The starting design is a 118-residue nanobody with no well-defined position on its target, an HTH araC/xylS-type domain-containing protein from Filimonas. All structures and binding effects here are inferred by computation, not observed.

Target: MSQSPKCYSKFVVNAVWMLKQQIDACPLKRNRIPDLLNETSVGTNMIRAAFREIVGVTIVQYQMRKRLEKAAAYLAEGEHSVQQVAVICGYRNKLANFSNDFRKIHGVPPREWVRKNEPVMSDVYVQLQQEPCLML

Starting nanobody: QVQLVQSGGGLVQAGGSLRLSCAASVRGFTLDYMGWYRQAPGKQRELVADIDIDGDTNYADSGKGRFTISRDNAKNTVYLQMNRLKPEDTAVYYCHAESWSLTDDEAWGQGTQVTVSS

Here is the predicted structure of the unmutated complex.
Amino acid sequence: MSQSPKCYSKFVVNAVWMLKQQIDACPLKRNRIPDLLNETSVGTNMIRAAFREIVGVTIVQYQMRKRLEKAAAYLAEGEHSVQQVAVICGYRNKLANFSNDFRKIHGVPPREWVRKNEPVMSDVYVQLQQEPCLML
Amino acid sequence: QVQLVQSGGGLVQAGGSLRLSCAASVRGFTLDYMGWYRQAPGKQRELVADIDIDGDTNYADSGKGRFTISRDNAKNTVYLQMNRLKPEDTAVYYCHAESWSLTDDEAWGQGTQVTVSS
Repeated sequence: MSQSPKCYSKFVVNAVWMLKQQIDACPLKRNRIPDLLNETSVGTNMIRAAFREIVGVTIVQYQMRKRLEKAAAYLAEGEHSVQQVAVICGYRNKLANFSNDFRKIHGVPPREWVRKNEPVMSDVYVQLQQEPCLML
Repeated sequence: QVQLVQSGGGLVQAGGSLRLSCAASVRGFTLDYMGWYRQAPGKQRELVADIDIDGDTNYADSGKGRFTISRDNAKNTVYLQMNRLKPEDTAVYYCHAESWSLTDDEAWGQGTQVTVSS
């Protein structure tokens, strides 16, 4: 049985791409999925399906992956506790889930990451280059 | 894995009220968004209302002012109170939940019929 990829219109593909770019630019911005989808003219079920087919994961999974990538930088800066970083990444009251997911992306739990990546002079420059979307 | 079990629904006269409930069976899992969608015959499934873990709500225009969503985080249960029902509210209503994590993303309830007669 063949599992042919679905053929999506250029309009749907462009909507998926724009949504992905929005997440890439501001992964820590707190967006409800309905709010993100209401900004497109594509039906909600269509864009969810197309995103999964084209990007390979769901919208939520993609957003959380990008947030966990940012989490490592926050921990390396040394200005936030593990619990504070978990909250910043959307894991309010979910510290254990944050630690498990962080380990899945980075290979070690967050507290091990902090120990392995204690601040050095190069980390000062990373902190000075914070993106405006991270003001949240 | 998350399983959503719906209750409520049924037949009601126009102007009447119904309350829908949806309980999540979860372990070690936080339901970041819970909400309700509906699908009328021949139409696409549409959002009715959702509520996040902090209690912030969002309502579709069709039910704004008549429908109230609420949640009980201790019971992992979401409720939809529907007042002043109209025949246009007739649909199958689906509970929906999202967990913001790498591995769990969303779950849907089995659906419940709401029929509003004139």

Numbering runs sequentially along each chain, not by an antibody scheme. Every swap is in the binder, and each round is compared with the parent sequence, the best design so far.

## Round 1

Is it correct that L102I + D104E outperforms the starting design?

Result: Correct; it is predicted to bind better and becomes the parent sequence. A defined pose appears, with CDR3's I102 against target M64, R65, D101, K104 and I105, its backbone hydrogen-bonded to D101. Binder E104 only grazes target T58, V60 and Q61. Branched isoleucine plausibly suits this helical patch, though neither swap is tested alone.

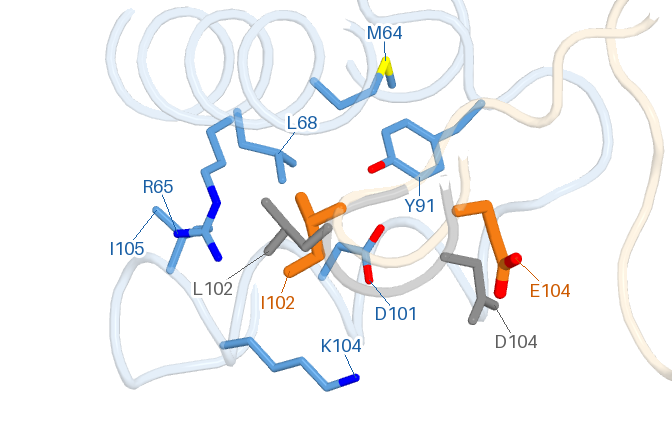
L102I + D104E near target M64, R65 and I105, with old side chains gray, new ones orange and target residues blue. Here and below, any dashes link polar atoms that lie close in one sampled model; some don't hold up in repeat predictions, and the text doesn't count them.

## Round 2

With D32G + D105P, would the binder hold on more firmly?

Result: No, far less firmly in the prediction, and without a reliable pose. In CDR1, glycine cannot keep D32's salt bridge to target K94. In CDR3, D105 rests on target T58, and proline may distort that loop.

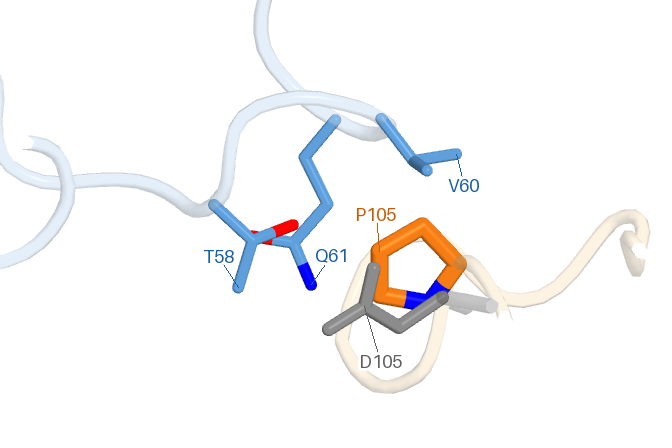
D105P overlaid on the parent's pose, near target T58, V60 and Q61.

## Round 3

Does binding go down after D32V + D50L?

Result: Yes, predicted binding drops steeply, and no clear pose remains. Binder D32 pairs with target K94, and CDR2's D50 with target R32. Hydrophobic replacements probably leave both positive charges without partners.

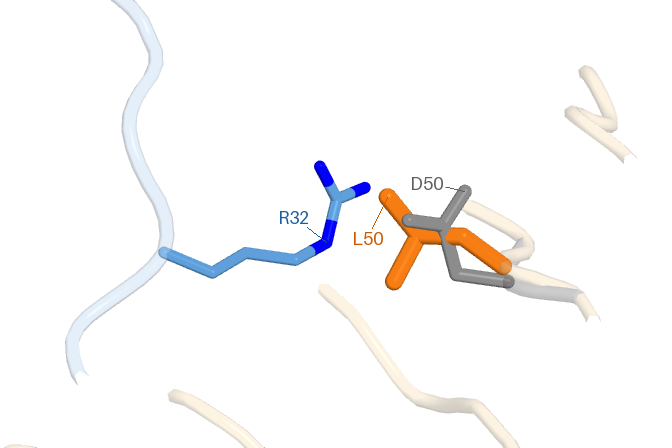
D50L overlaid on the parent's pose, beside target R32.

## Round 4

Say whether I102D + T103S raises binding.

Result: It doesn't; computed binding is far lower and the placement uncertain. Aspartate brings charge to where I102 covers target M64 and I105, beside the target's acidic D101. Binder T103 bonds to target Q61 through its backbone, which serine could also do, so position 102 is the likelier cause.

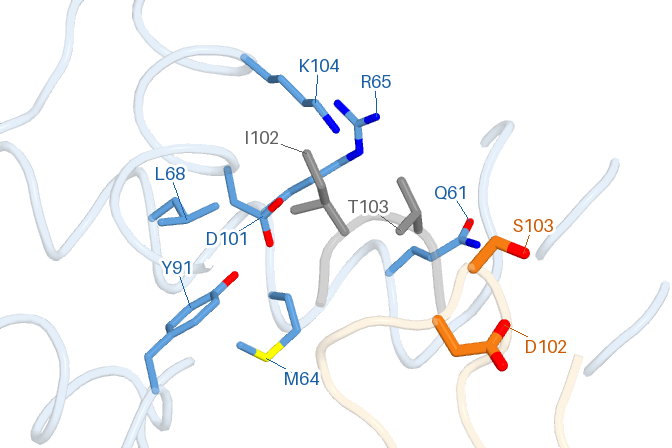
I102D + T103S overlaid on the parent's pose, near target Q61, M64 and D101.

## Round 5

Would S101Y + E106F help or hurt the interaction?

Result: Hurt, badly, by the prediction, leaving no settled pose. In CDR3, little S101 brushes target V60, Q61, M64, Y91 and D101, where tyrosine may not fit. Phenylalanine also removes E106's salt bridge to target R48.

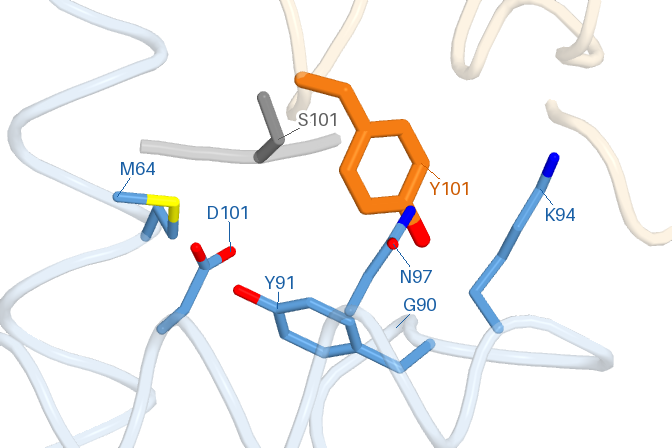
S101Y near target M64, Y91 and D101.

## Round 6

Is it fair to say that E98D + I102L outperforms the parent sequence?

Result: No; it is predicted to underperform severely, and the pose is lost. CDR3's E98 hydrogen-bonds to the backbone of target I33, which shorter aspartate may not reach. Leucine returns to position 102, as in the unplaced starting design, hinting that shape matters on the target's M64 patch.

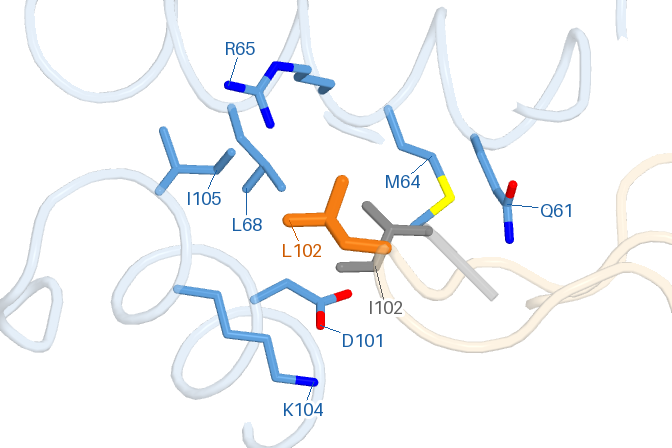
I102L near target M64, R65 and I105.

## Round 7

Given T30S + D52E, would the nanobody grip more firmly?

Result: No, the modelled grip is weaker. CDR1's T30 leans on target K94, which serine scarcely reaches. CDR2's D52 has no lasting contact, whereas longer E52 forms salt bridges with target R30 and R32. Binder R45 gains target N45 and binder E98 pairs with target R48, while binder Y33 leaves target R32 and binder D54 leaves target R92. These mixed changes don't readily explain the decline, but extra salt bridges evidently guarantee nothing.

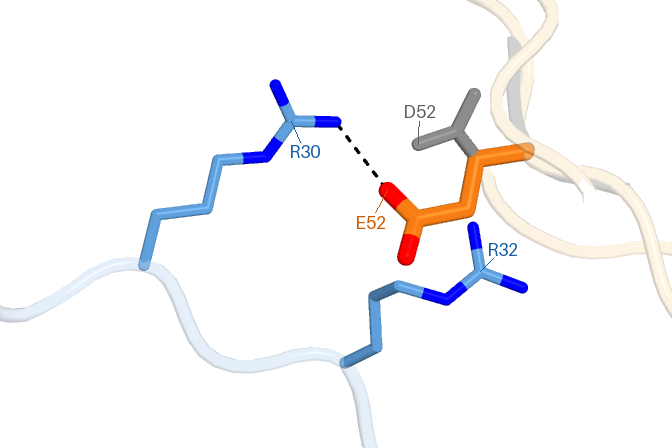
D52E beside target R30 and R32, with the old binder overlaid on the new pose.

## Round 8

After D54F + E106Y, does binding fall?

Result: Yes, it is expected to fall sharply, with no dependable pose. Aromatic rings replace two salt-bridging acids: CDR2's D54, paired with target R92, and CDR3's E106, paired with target R48. Either lost pairing could contribute.

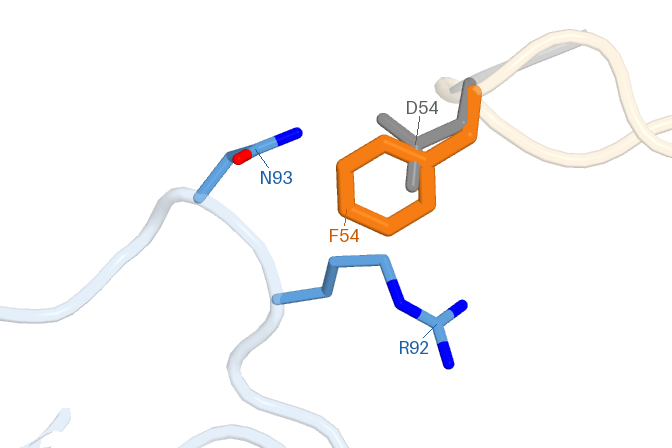
D54F overlaid on the parent's pose, near target R92 and N93.

## Round 9

Does Y33H + E106S raise binding?

Result: It doesn't; predicted binding plunges and the pose becomes unclear. CDR1's Y33 hydrogen-bonds to target R30 and lies against target R32, contacts that smaller histidine may miss. Serine at 106 also gives up the charge facing target R48, so bulk alone seems unlikely to explain that position's troubles.

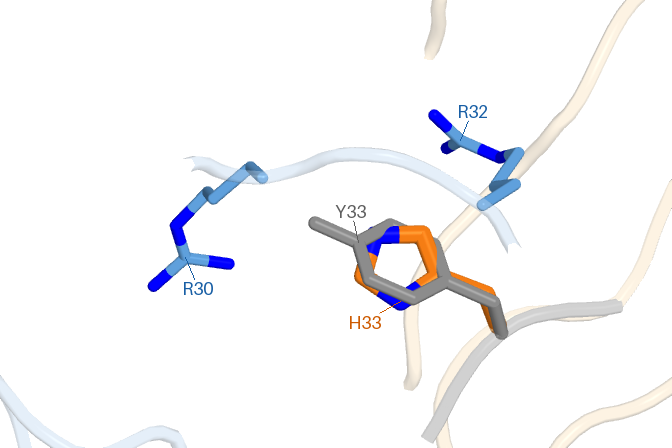
Y33H overlaid on the parent's pose, near target R30 and R32.

## Round 10

Is I102T + E104D a help or a hindrance?

Result: A major hindrance in the model, which finds no convincing pose. Threonine keeps isoleucine's branching but offers target M64 and I105 less hydrophobic surface. Binder E104 makes only glancing contacts, which points toward position 102, although its reversal to aspartate may also matter.

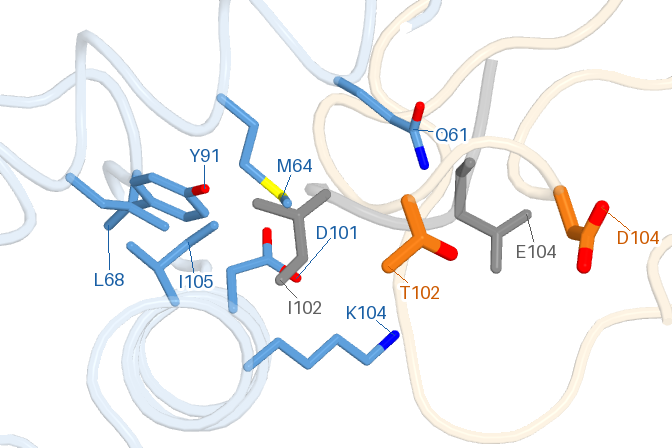
I102T + E104D near target Q61, M64 and I105.

## Round 11

Would you say that D56S + W100Y outperforms the parent sequence?

Result: Yes; it is predicted to bind far better and becomes the parent sequence. CDR2's D56 has no stable contact, but S56 hydrogen-bonds to target R30 and R32, the latter also through backbone. CDR3's W100 lies on target M64 and G90, with a backbone hydrogen bond to target K94; Y100 instead covers target V60 and M64.

The framework joins in, with binder Y37 and R45 on target N45 and binder L47 on target T44. Binder Y33 lets go of target R32, and binder D54 of target R92. The two smaller side chains may let the nanobody settle more broadly, but their contributions cannot be separated.

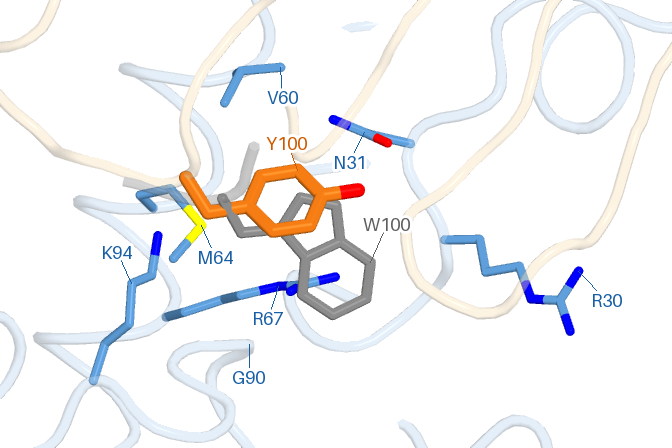
W100Y near target V60, M64 and G90.

## Round 12

Would D32H + Y100F give a firmer hold?

Result: No, the computed hold is far weaker, and the binder has no definite position. Phenylalanine could presumably still cover target V60 and M64, as Y100 does, whereas histidine forfeits D32's salt bridge to target K94. That makes position 32 the stronger suspect.

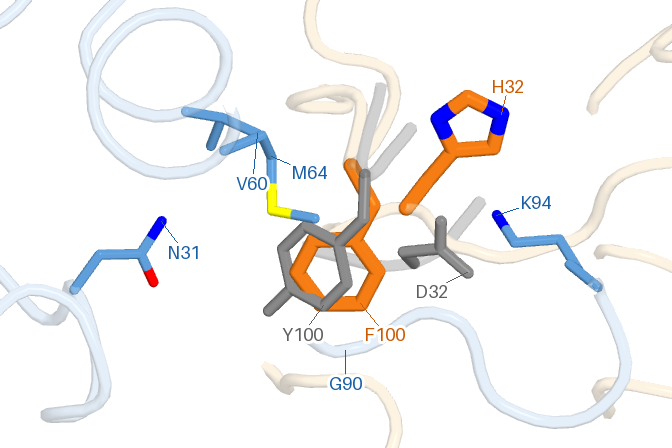
D32H + Y100F overlaid on the parent's pose, near target V60, M64 and K94.

## Round 13

Does Y33F + S56A bring binding down?

Result: Yes, far down in the prediction. Both swaps remove a hydroxyl. Binder Y33 skims target R48, while F33 settles on target R32; A56 loses serine's hydrogen bonds and only grazes R32. Binder D54 regains target R92, but binder Y37 leaves target N45, and binder E98 and E106 leave target T58. This wider shift may be the real cost.

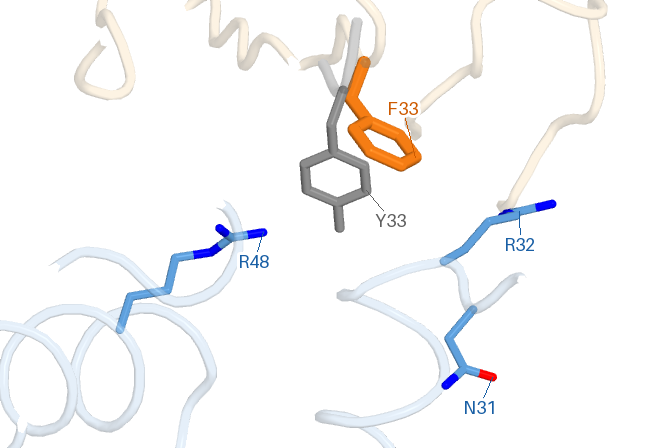
Y33F near target N31, R32 and R48.

## Round 14

Say whether I53Q + E106D strengthens binding.

Result: It doesn't; modelled binding is much weaker, without a trustworthy pose. CDR2's I53 has no persistent target contact, while binder E106 now pairs with target R52 and rests on target T58. Aspartate keeps the charge but may lack the reach, though I53Q could also disturb its own loop.

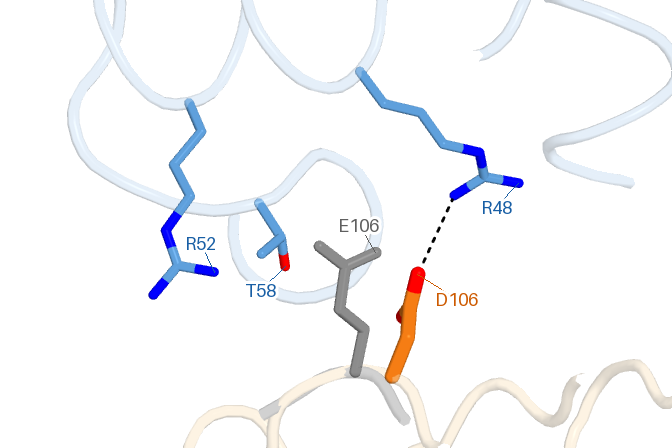
E106D near target R48, R52 and T58.

## Round 15

Would I51D + N58I help or hurt?

Result: Help, according to the prediction, and both swaps are kept. In CDR2, position 51 trades a faint contact with target R32 for one with target P34. Binder N58 touches P34 alone; I58 also reaches target N38, and its hydrophobic surface plausibly suits the proline ring. Binder Y33 gains target P34 and V60, and binder T30 hydrogen-bonds to target K94. Target R32 loses its salt bridge to binder D50 and its hydrogen bonds to binder S56, so those appear dispensable here.

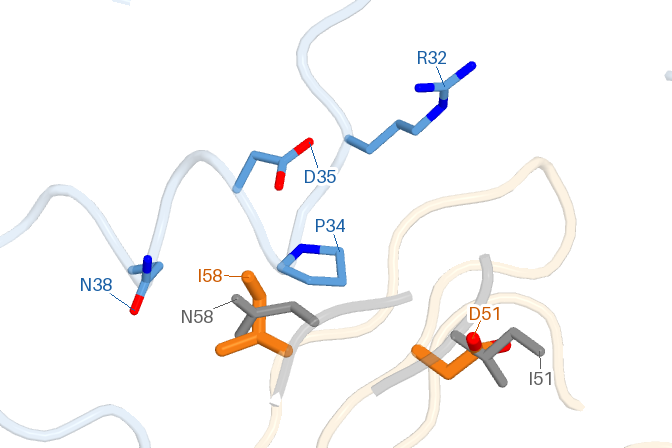
I51D + N58I near target R32, P34, D35 and N38.

## What this target wants

The best design overall carries I51D + D56S + N58I + W100Y + L102I + D104E. It has a well-defined modelled interface and is predicted to bind far better than the start.

Final nanobody: QVQLVQSGGGLVQAGGSLRLSCAASVRGFTLDYMGWYRQAPGKQRELVADDDIDGSTIYADSGKGRFTISRDNAKNTVYLQMNRLKPEDTAVYYCHAESYSITEDEAWGQGTQVTVSS

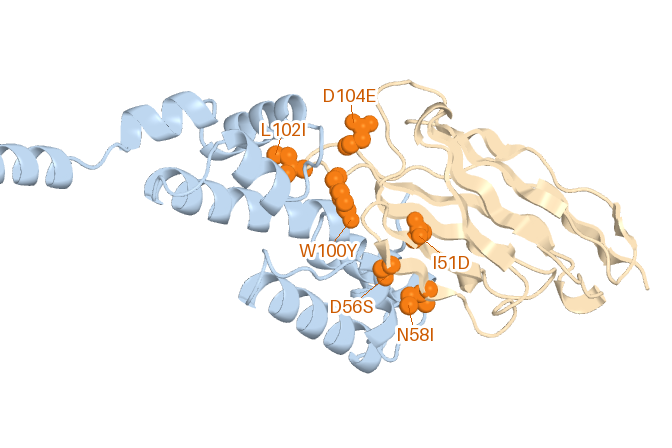
The final complex, with the target pale blue, the binder pale orange and side chains that differ from the start as orange spheres.

Because swaps come in pairs, single-position preferences remain inferences. The predictions favor a hydrophobic centre: binder I102 on the target helices bearing M64 and I105, Y100 on target V60 and M64, and Y33 and I58 around target P34. Framework Y37, R45, L47 and W108 extend the contact over target T44, N45 and R48.

Around that centre, the predictions favor acids facing basic residues: binder D32 for target K94, D105 for target R52, and full-length E106 for target R48 and R52. Polar partners complete the interface, with binder T30 hydrogen-bonding to target K94, S56 to target D35 and E98 to target T58.

They argue against replacing binder D32 or E106, putting leucine or a polar residue at 102, or stripping the hydroxyls from 33 and 56 together. Nor do they reward salt bridges for their own sake: the final design does without those to target R32 and R92.